# Shaping a minibinder for an archaeal synthase

A lone arginine stands out among the acidic and hydrophobic side chains of a site on our target, L-threonylcarbamoyladenylate synthase from a Micrarchaeota archaeon. The binder is a helical protein of 74 residues. All structures and binding effects here are predictions, and none has been measured.

Target sequence: MMATTLKITDEDFQDAVDIASVLMKSEGVVAYPTDTVYGIGGDATSEEAVRKVHAIKESDPEKPISIMVADFGVVEYYCDTGLWEDMILSRYLPGPYTFILKKKRPLPASKSEKIGVRMPYSRFCQGLCKRFGRPILTTSANPTGKEPPVRFEQVDTDILEQTDLAIDGGPTRYLSHSMVIDLVERKLIRKGGEKIDLVEFPER

Starting binder: DDDDDDARRRRRLRRRLKRIAEIIIKEELGIAYDVDDFTESFLAAARKRAARNGSPAFERVARLLRFLSRLLRP

Predicted complex (target, then binder):
Amino acid sequence: MMATTLKITDEDFQDAVDIASVLMKSEGVVAYPTDTVYGIGGDATSEEAVRKVHAIKESDPEKPISIMVADFGVVEYYCDTGLWEDMILSRYLPGPYTFILKKKRPLPASKSEKIGVRMPYSRFCQGLCKRFGRPILTTSANPTGKEPPVRFEQVDTDILEQTDLAIDGGPTRYLSHSMVIDLVERKLIRKGGEKIDLVEFPER
Amino acid sequence: DDDDDDARRRRRLRRRLKRIAEIIIKEELGIAYDVDDFTESFLAAARKRAARNGSPAFERVARLLRFLSRLLRP
């Protein structure tokens, strides 16, 4: 049978935020809506949470997982950003973008010198990040190689059953995966869907 | 047959809610509490304890447990 599923509304989303945060503090994994696709995640500072997410995704344990944040201070703490990066981040975030940045501190989410960063345009995601107070693992809620879900009913039941909690927020705002931009290499890695504006690099 | 399947699904759901409730109690109150079953009498006891103690943490726990109980409604 399916995992514990909470439907959120404008009136009830704060309680779902509180429960998801409590579960993540205990190294739990939660499926949740973002502005782009449904994701799964947990405490990005926990090796155990990272291991659980890789197991659910059936992905390479060495593959970096992006982090979700609500606050540029968290980005500045974990990532090496200068004025140029800050201008881009502040112009486009919150939004349907994953920016790959250089890390300056170790983090279980990524063994690489780089990490993907999301700040979703989503009250639920922003509330969860603020309530939890640490970066949150974020990856699409599908087995590796399958299409990422943009509606709750598209999330694979096997994925849902392996999470401690699933949150149904209906269709995502952008109905497509995020645009991925590597700010270290200064290149577009992946276009987003039709509704997602291209990132324009300012002159240095 | 369908009623038996429904009863089995609801028992599994209550077990999951029991586990979530134990985590909520541990994280909010610092107490390792063994929830026997996730029932209306458990929820009523939690609400009564929050009213007697009045602390914000007990009130949050009671609120979150009541919110979870919405999953048991038909």

Each trial makes substitutions in the binder and is judged against the parent, the best design so far.

## Trial 1

Q: Leu64, in the binder's third helix, touches target Asp15, Asp18 and Ile19. Does methionine in its place damage the interface?

A: No, binding is predicted to benefit, and this becomes the parent. Met64 trades target Asp15 for Val22, while binder Phe67 loses target Ile19. The longer, flexible side chain probably reaches hydrophobic surface farther along the target helix.

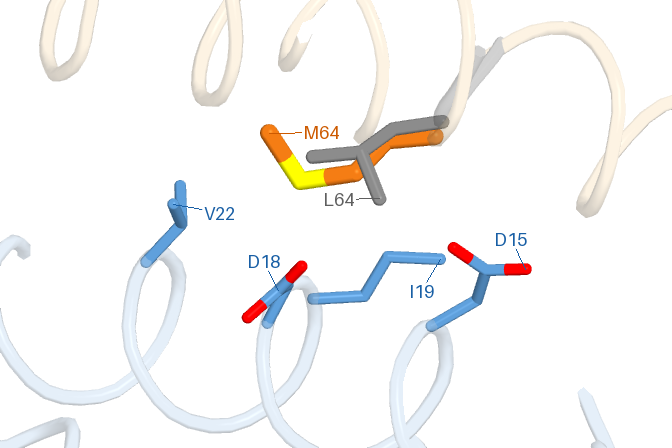
Methionine in place of Leu64 near target Asp15, Asp18, Ile19 and Val22, with the old side chain gray, the new one orange and the target's residues blue. Dashes in these pictures mark polar contacts in a single prediction; only those that persist from model to model count as bonds in the text.

## Trial 2

Q: Binder Ala46, in the second helix, has no lasting target contact, while Leu71, in the third, rests against target Leu6. Is leucine in place of Ala46, with glutamine in place of Leu71, neutral for binding?

A: No, the pair is predicted to be detrimental. Leu46 stays off the target. Gln71 keeps Leu6 and hydrogen-bonds to the target's Thr5 backbone. Binder Ile24 gains target Ile19, but binder Arg16 loses its bond to target Thr4. A polar group may suit Leu6 poorly, though either substitution could be responsible.

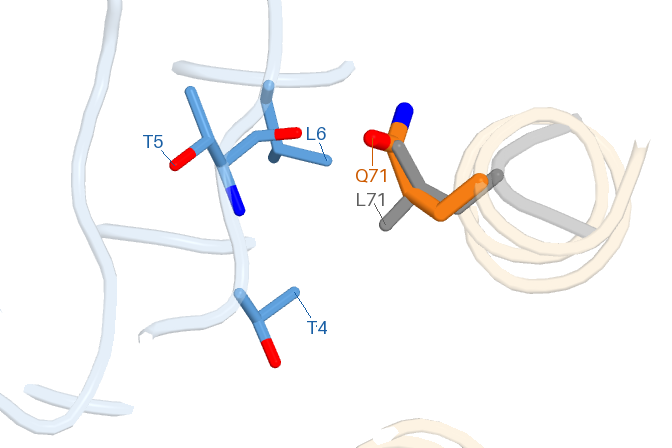
Glutamine in place of Leu71, beside target Thr4, Thr5 and Leu6.

## Trial 3

Q: Arg16, in the binder's first helix, hydrogen-bonds to target Thr4 and the backbone of Thr163. Is a variant with isoleucine in its place expected to bind less well than the parent?

A: Yes, weaker binding is predicted. Ile16 touches only target Met2, and binder Ile20 loses target Thr4. A hydrocarbon side chain cannot replace arginine's hydrogen bonds, which probably anchor these target loops.

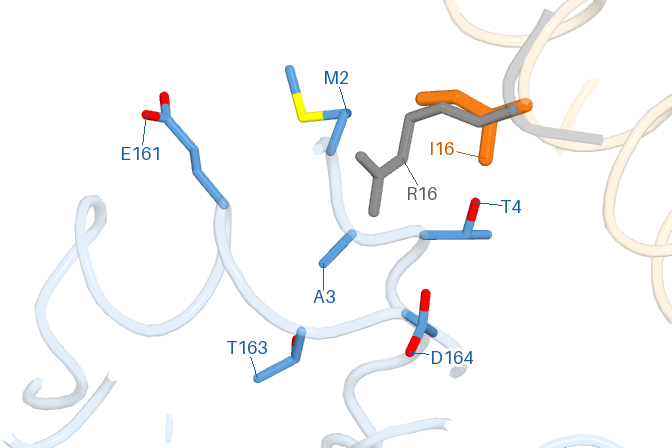
Isoleucine in place of Arg16, near target Met2, Thr4 and Thr163.

## Trial 4

Q: In the binder's first helix, Leu13 touches target Met2, and Glu28 meets target Val22 and forms a salt bridge with Arg131. What does phenylalanine in place of Leu13, with tyrosine in place of Glu28, do to predicted affinity?

A: It lowers predicted affinity sharply. Phe13 spreads over target Met2, Ala3 and Thr4, while Tyr28 keeps Val22 without the salt bridge. Nearby, binder Ile23 shifts off target Leu23, and binder Glu27 pairs with target Lys25. Losing the charge partner of Arg131 is a plausible cause, but neither substitution is tested alone.

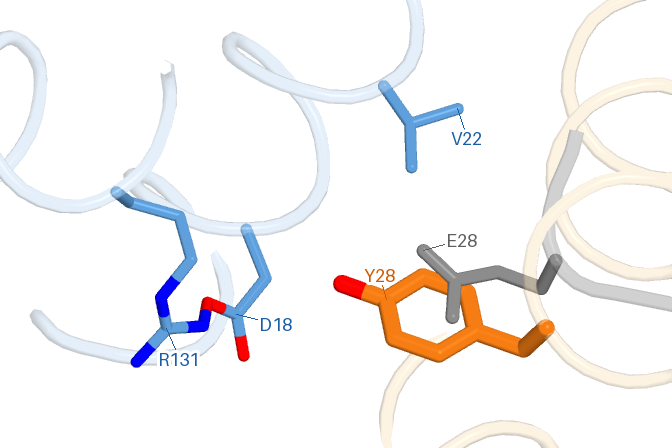
Tyrosine in place of Glu28, with target Asp18, Val22 and Arg131.

## Trial 5

Q: Ile23, in the binder's first helix, lies against target Leu23. How would binding shift with lysine in place of Ile23?

A: It is expected to weaken greatly. The variant has no reliable predicted placement on the target, so there are no contacts to explain the loss.

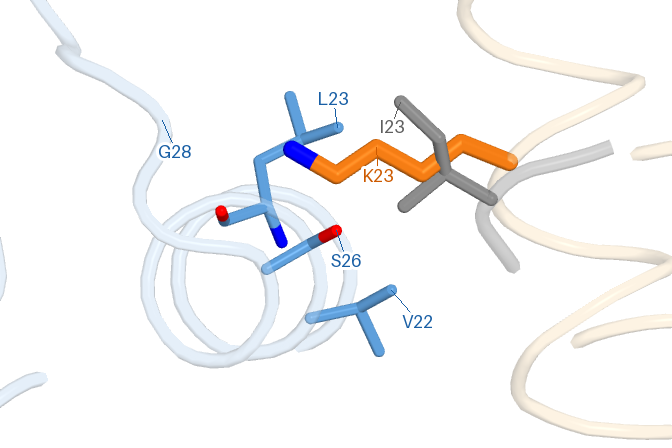
Lysine in place of Ile23, overlaid on the parent's pose near target Val22, Leu23 and Ser26.

## Trial 6

Q: Binder Arg16 bonds to target Thr4 and Thr163, and Ile20, a turn away, touches target Thr4 and Leu23. Do phenylalanine in place of Arg16 and valine in place of Ile20 damage the interface?

A: Yes, modelled binding suffers badly. Phe16 meets Thr4 without hydrogen bonds, and the shorter Val20 only grazes target Ile19 and Leu23. Binder Ile23 loses target Leu23, although binder Phe67 gains target Asp12 and Ile19. Lost bonds and looser packing may both contribute.

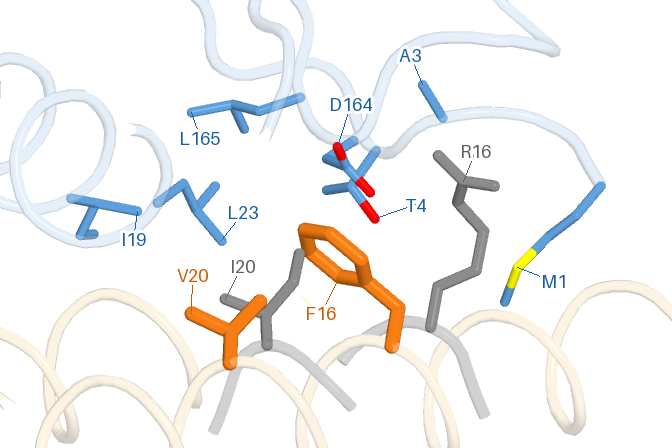
Phenylalanine in place of Arg16 and valine in place of Ile20, near target Thr4, Ile19 and Leu23.

## Trial 7

Q: Binder Glu27, in the first helix, touches target Val22 and Lys25 and hydrogen-bonds to Ser26. Binder Phe67, in the third, touches target Leu6, Asp15 and Ala16. Is valine in place of Glu27, with leucine in place of Phe67, neutral?

A: No, the pair is predicted to be beneficial, and both carry into the new parent. Val27 keeps Val22 and Lys25 but gives up Ser26. Leu67 retains the ring's partners and adds target Asp12 and Ile19. Leucine may nestle better between strand and helix, and valine may suit nonpolar Val22, but the credit cannot be divided.

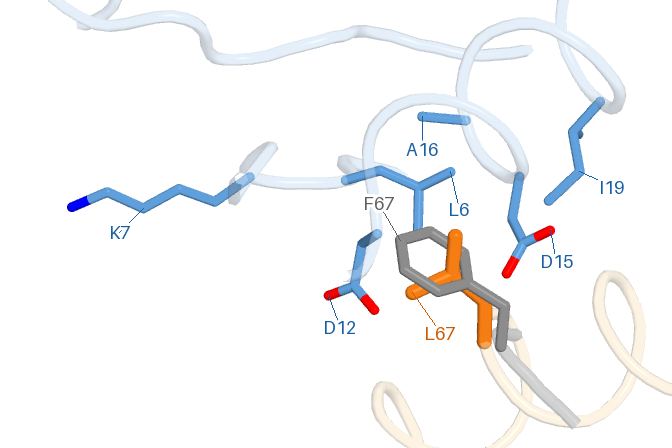
Leucine in place of Phe67, among target Leu6, Asp12, Asp15, Ala16 and Ile19.

## Trial 8

Q: Binder Ala46 and Ala57, in the second and third helices, make no lasting target contact. Is a variant with leucine in place of Ala46 and isoleucine in place of Ala57 expected to bind less well than the parent?

A: Yes, weaker binding is expected. Neither reaches the target, and binder Arg60 newly touches target Asp18. The contacts do not explain the decline, though extra bulk might disturb the binder's fold.

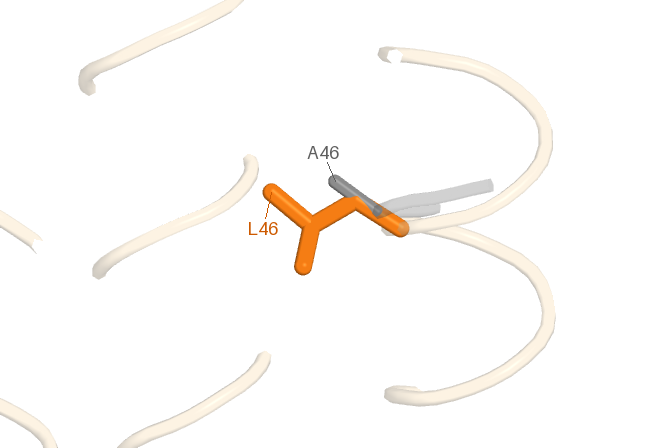
Leucine in place of Ala46, with no target residue close enough to draw.

## Trial 9

Q: Binder Ile23 touches target Leu23, while Ser55 sits in a binder loop off the interface. What does lysine in place of Ile23, with proline in place of Ser55, do to predicted affinity?

A: It lowers predicted affinity. Lys23 meets target Ser26 instead, and Pro55 stays off the target. Binder Leu13 loses target Met2, and binder Met64 loses target Val22. This trial alone cannot say which substitution is responsible.

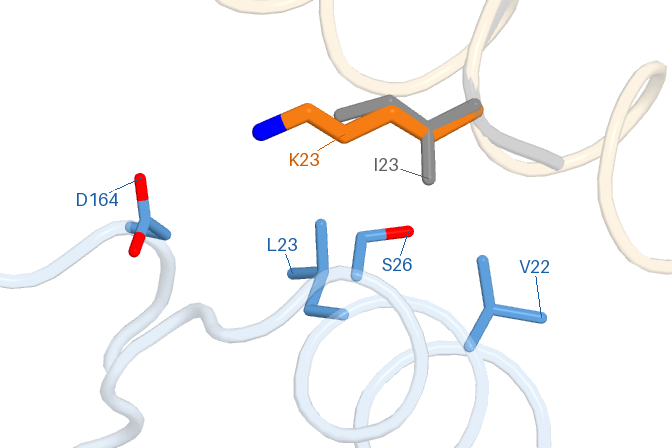
Lysine in place of Ile23, near target Val22, Leu23, Ser26 and Asp164.

## Trial 10

Q: Asp2 and Asp5, at the start of the binder's first helix, have no steady partner on the target. How would binding shift with asparagine in place of Asp2 and proline in place of Asp5?

A: It is not expected to shift, and the parent stays. Neither new residue engages the target, so this tip seems too remote to matter much.

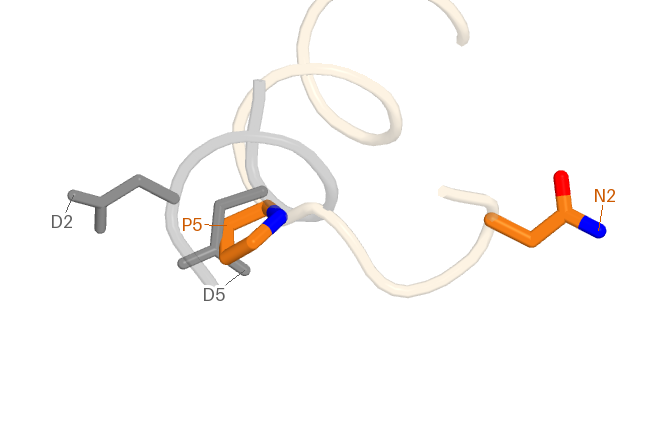
Asparagine in place of Asp2 and proline in place of Asp5, with the old binder overlaid on the new pose and no target residue nearby.

## Trial 11

Q: Ser69, in the binder's third helix, makes no lasting target contact. Does arginine in its place damage the interface?

A: Yes, binding is predicted to suffer. Arg69 finds no target partner, while binder Leu13 loses target Met2 and binder Leu67 loses target Ala16. The effect seems indirect, perhaps from more positive charge on an already arginine-rich helix.

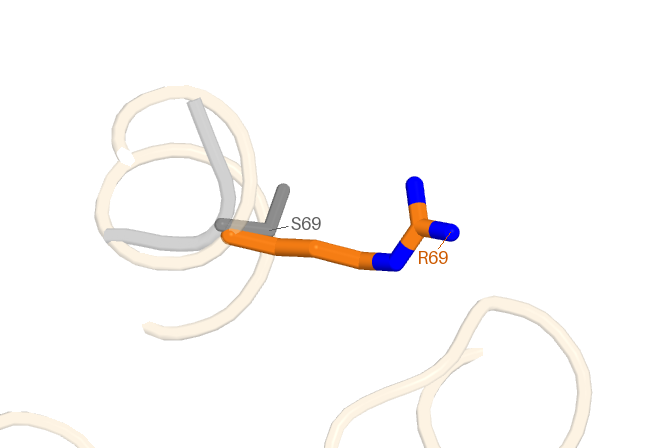
Arginine in place of Ser69, with no target residue in range.

## Trial 12

Q: Binder Ile23 rests against target Leu23. Is lysine in its place neutral on its own, now that the parent carries Val27 and Leu67?

A: Yes, it is predicted to be about neutral, and the parent stays. Lys23 trades target Leu23 for Ser26, which may keep its charge near water. The contrast with trial 5 suggests that tolerance here depends on the rest of the binder.

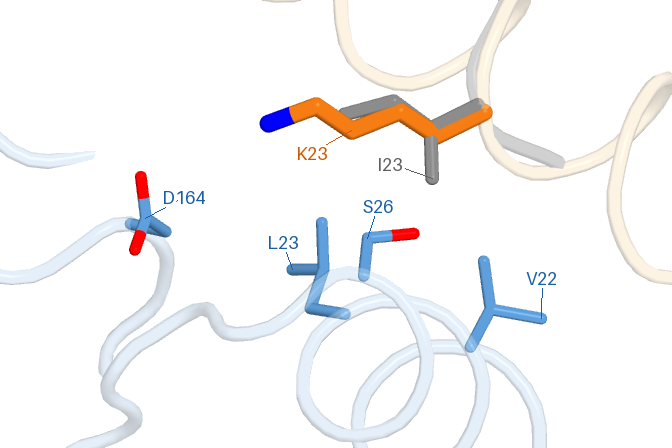
Lysine in place of Ile23, beside target Val22, Leu23 and Ser26.

## Trial 13

Q: Binder Ser55 lies in its loop, clear of the target. Is a variant with only proline in its place expected to bind less well than the parent?

A: Yes, weaker binding is predicted, though the contacts show no reason. Proline's rigid backbone may strain the loop leading into the third helix. Together with trial 12, this points to proline as the likelier cause in trial 9.

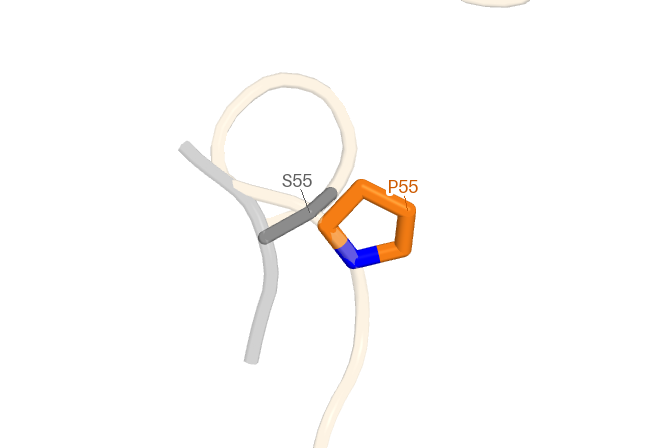
Proline in place of Ser55, with no target residue close by.

## Trial 14

Q: Binder Ile23 touches target Leu23, and Arg63, in the binder's third helix, forms a salt bridge with target Asp15. What does leucine in place of Ile23, with methionine in place of Arg63, do to predicted affinity?

A: It lowers predicted affinity steeply. The binder's new leucine meets target Ser26, and Met63 merely brushes Asp15. Binder Leu67 loses target Asp12 and Ala16, and binder Leu13 loses target Met2. The missing salt bridge is a reasonable suspect, but it is not isolated.

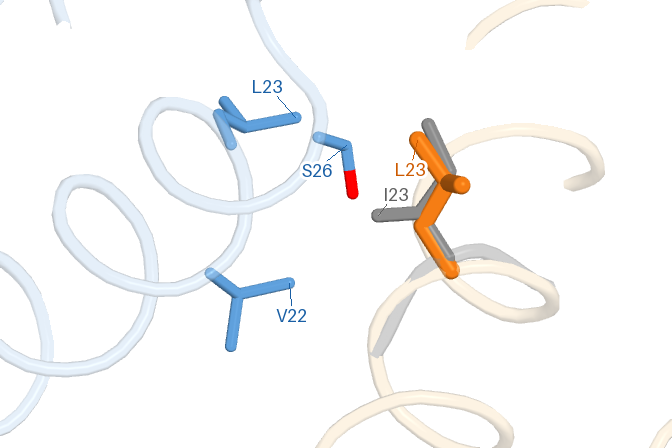
Leucine in place of binder Ile23, near target Val22, Leu23 and Ser26.

## Trial 15

Q: Binder Ile23 and Arg63 engage target Leu23 and Asp15, respectively. How would binding shift with tyrosine in place of Ile23 and lysine in place of Arg63?

A: It is predicted to weaken greatly. No trustworthy bound arrangement emerges, so the cause is uncertain. Tyrosine may be too bulky, or lysine may be a poor stand-in for arginine's broad charged tip.

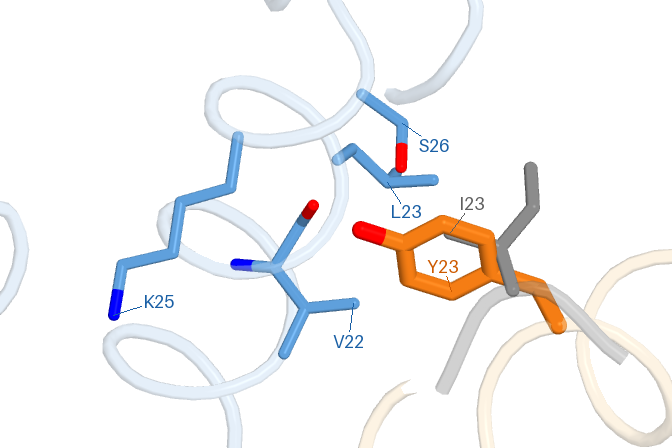
Tyrosine in place of Ile23, overlaid on the parent's pose near target Val22, Leu23, Lys25 and Ser26.

## What this target wants

The best design comes from trial 7 and carries Val27, Met64 and Leu67. It has a confidently modelled interface and is predicted to bind far better than the starting binder.

Final binder: DDDDDDARRRRRLRRRLKRIAEIIIKVELGIAYDVDDFTESFLAAARKRAARNGSPAFERVARMLRLLSRLLRP

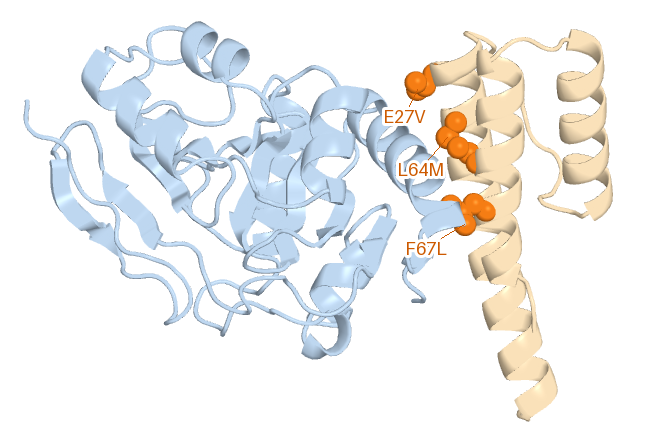
The final complex, with the target pale blue, the binder pale orange and the side chains that differ from the start as orange spheres.

The predictions favor nonpolar, nonaromatic side chains over the target's Leu6, Ile19, Val22 and Leu23. The binder's first helix supplies Ile20, Ile23, Ile24 and Val27, and its third supplies Met64, Leu67, Leu68 and Leu71. Position 23 accepts lysine in one parent, but isoleucine is the safer choice.

Around this patch, the predictions favor keeping binder Arg16 for hydrogen bonds to target Thr4 and Thr163. They also favor opposite charges, with binder Glu28 facing target Arg131, Arg63 facing Asp15 and Arg70 facing Asp12. The evidence for Glu28 and Arg63 comes only from paired substitutions, and Arg70 is untested.

The predictions argue against a hydrophobic residue at binder position 16, proline at 55, arginine at 69 and, less certainly, extra bulk at 46 and 57. Even positions that never touch the target deserve care.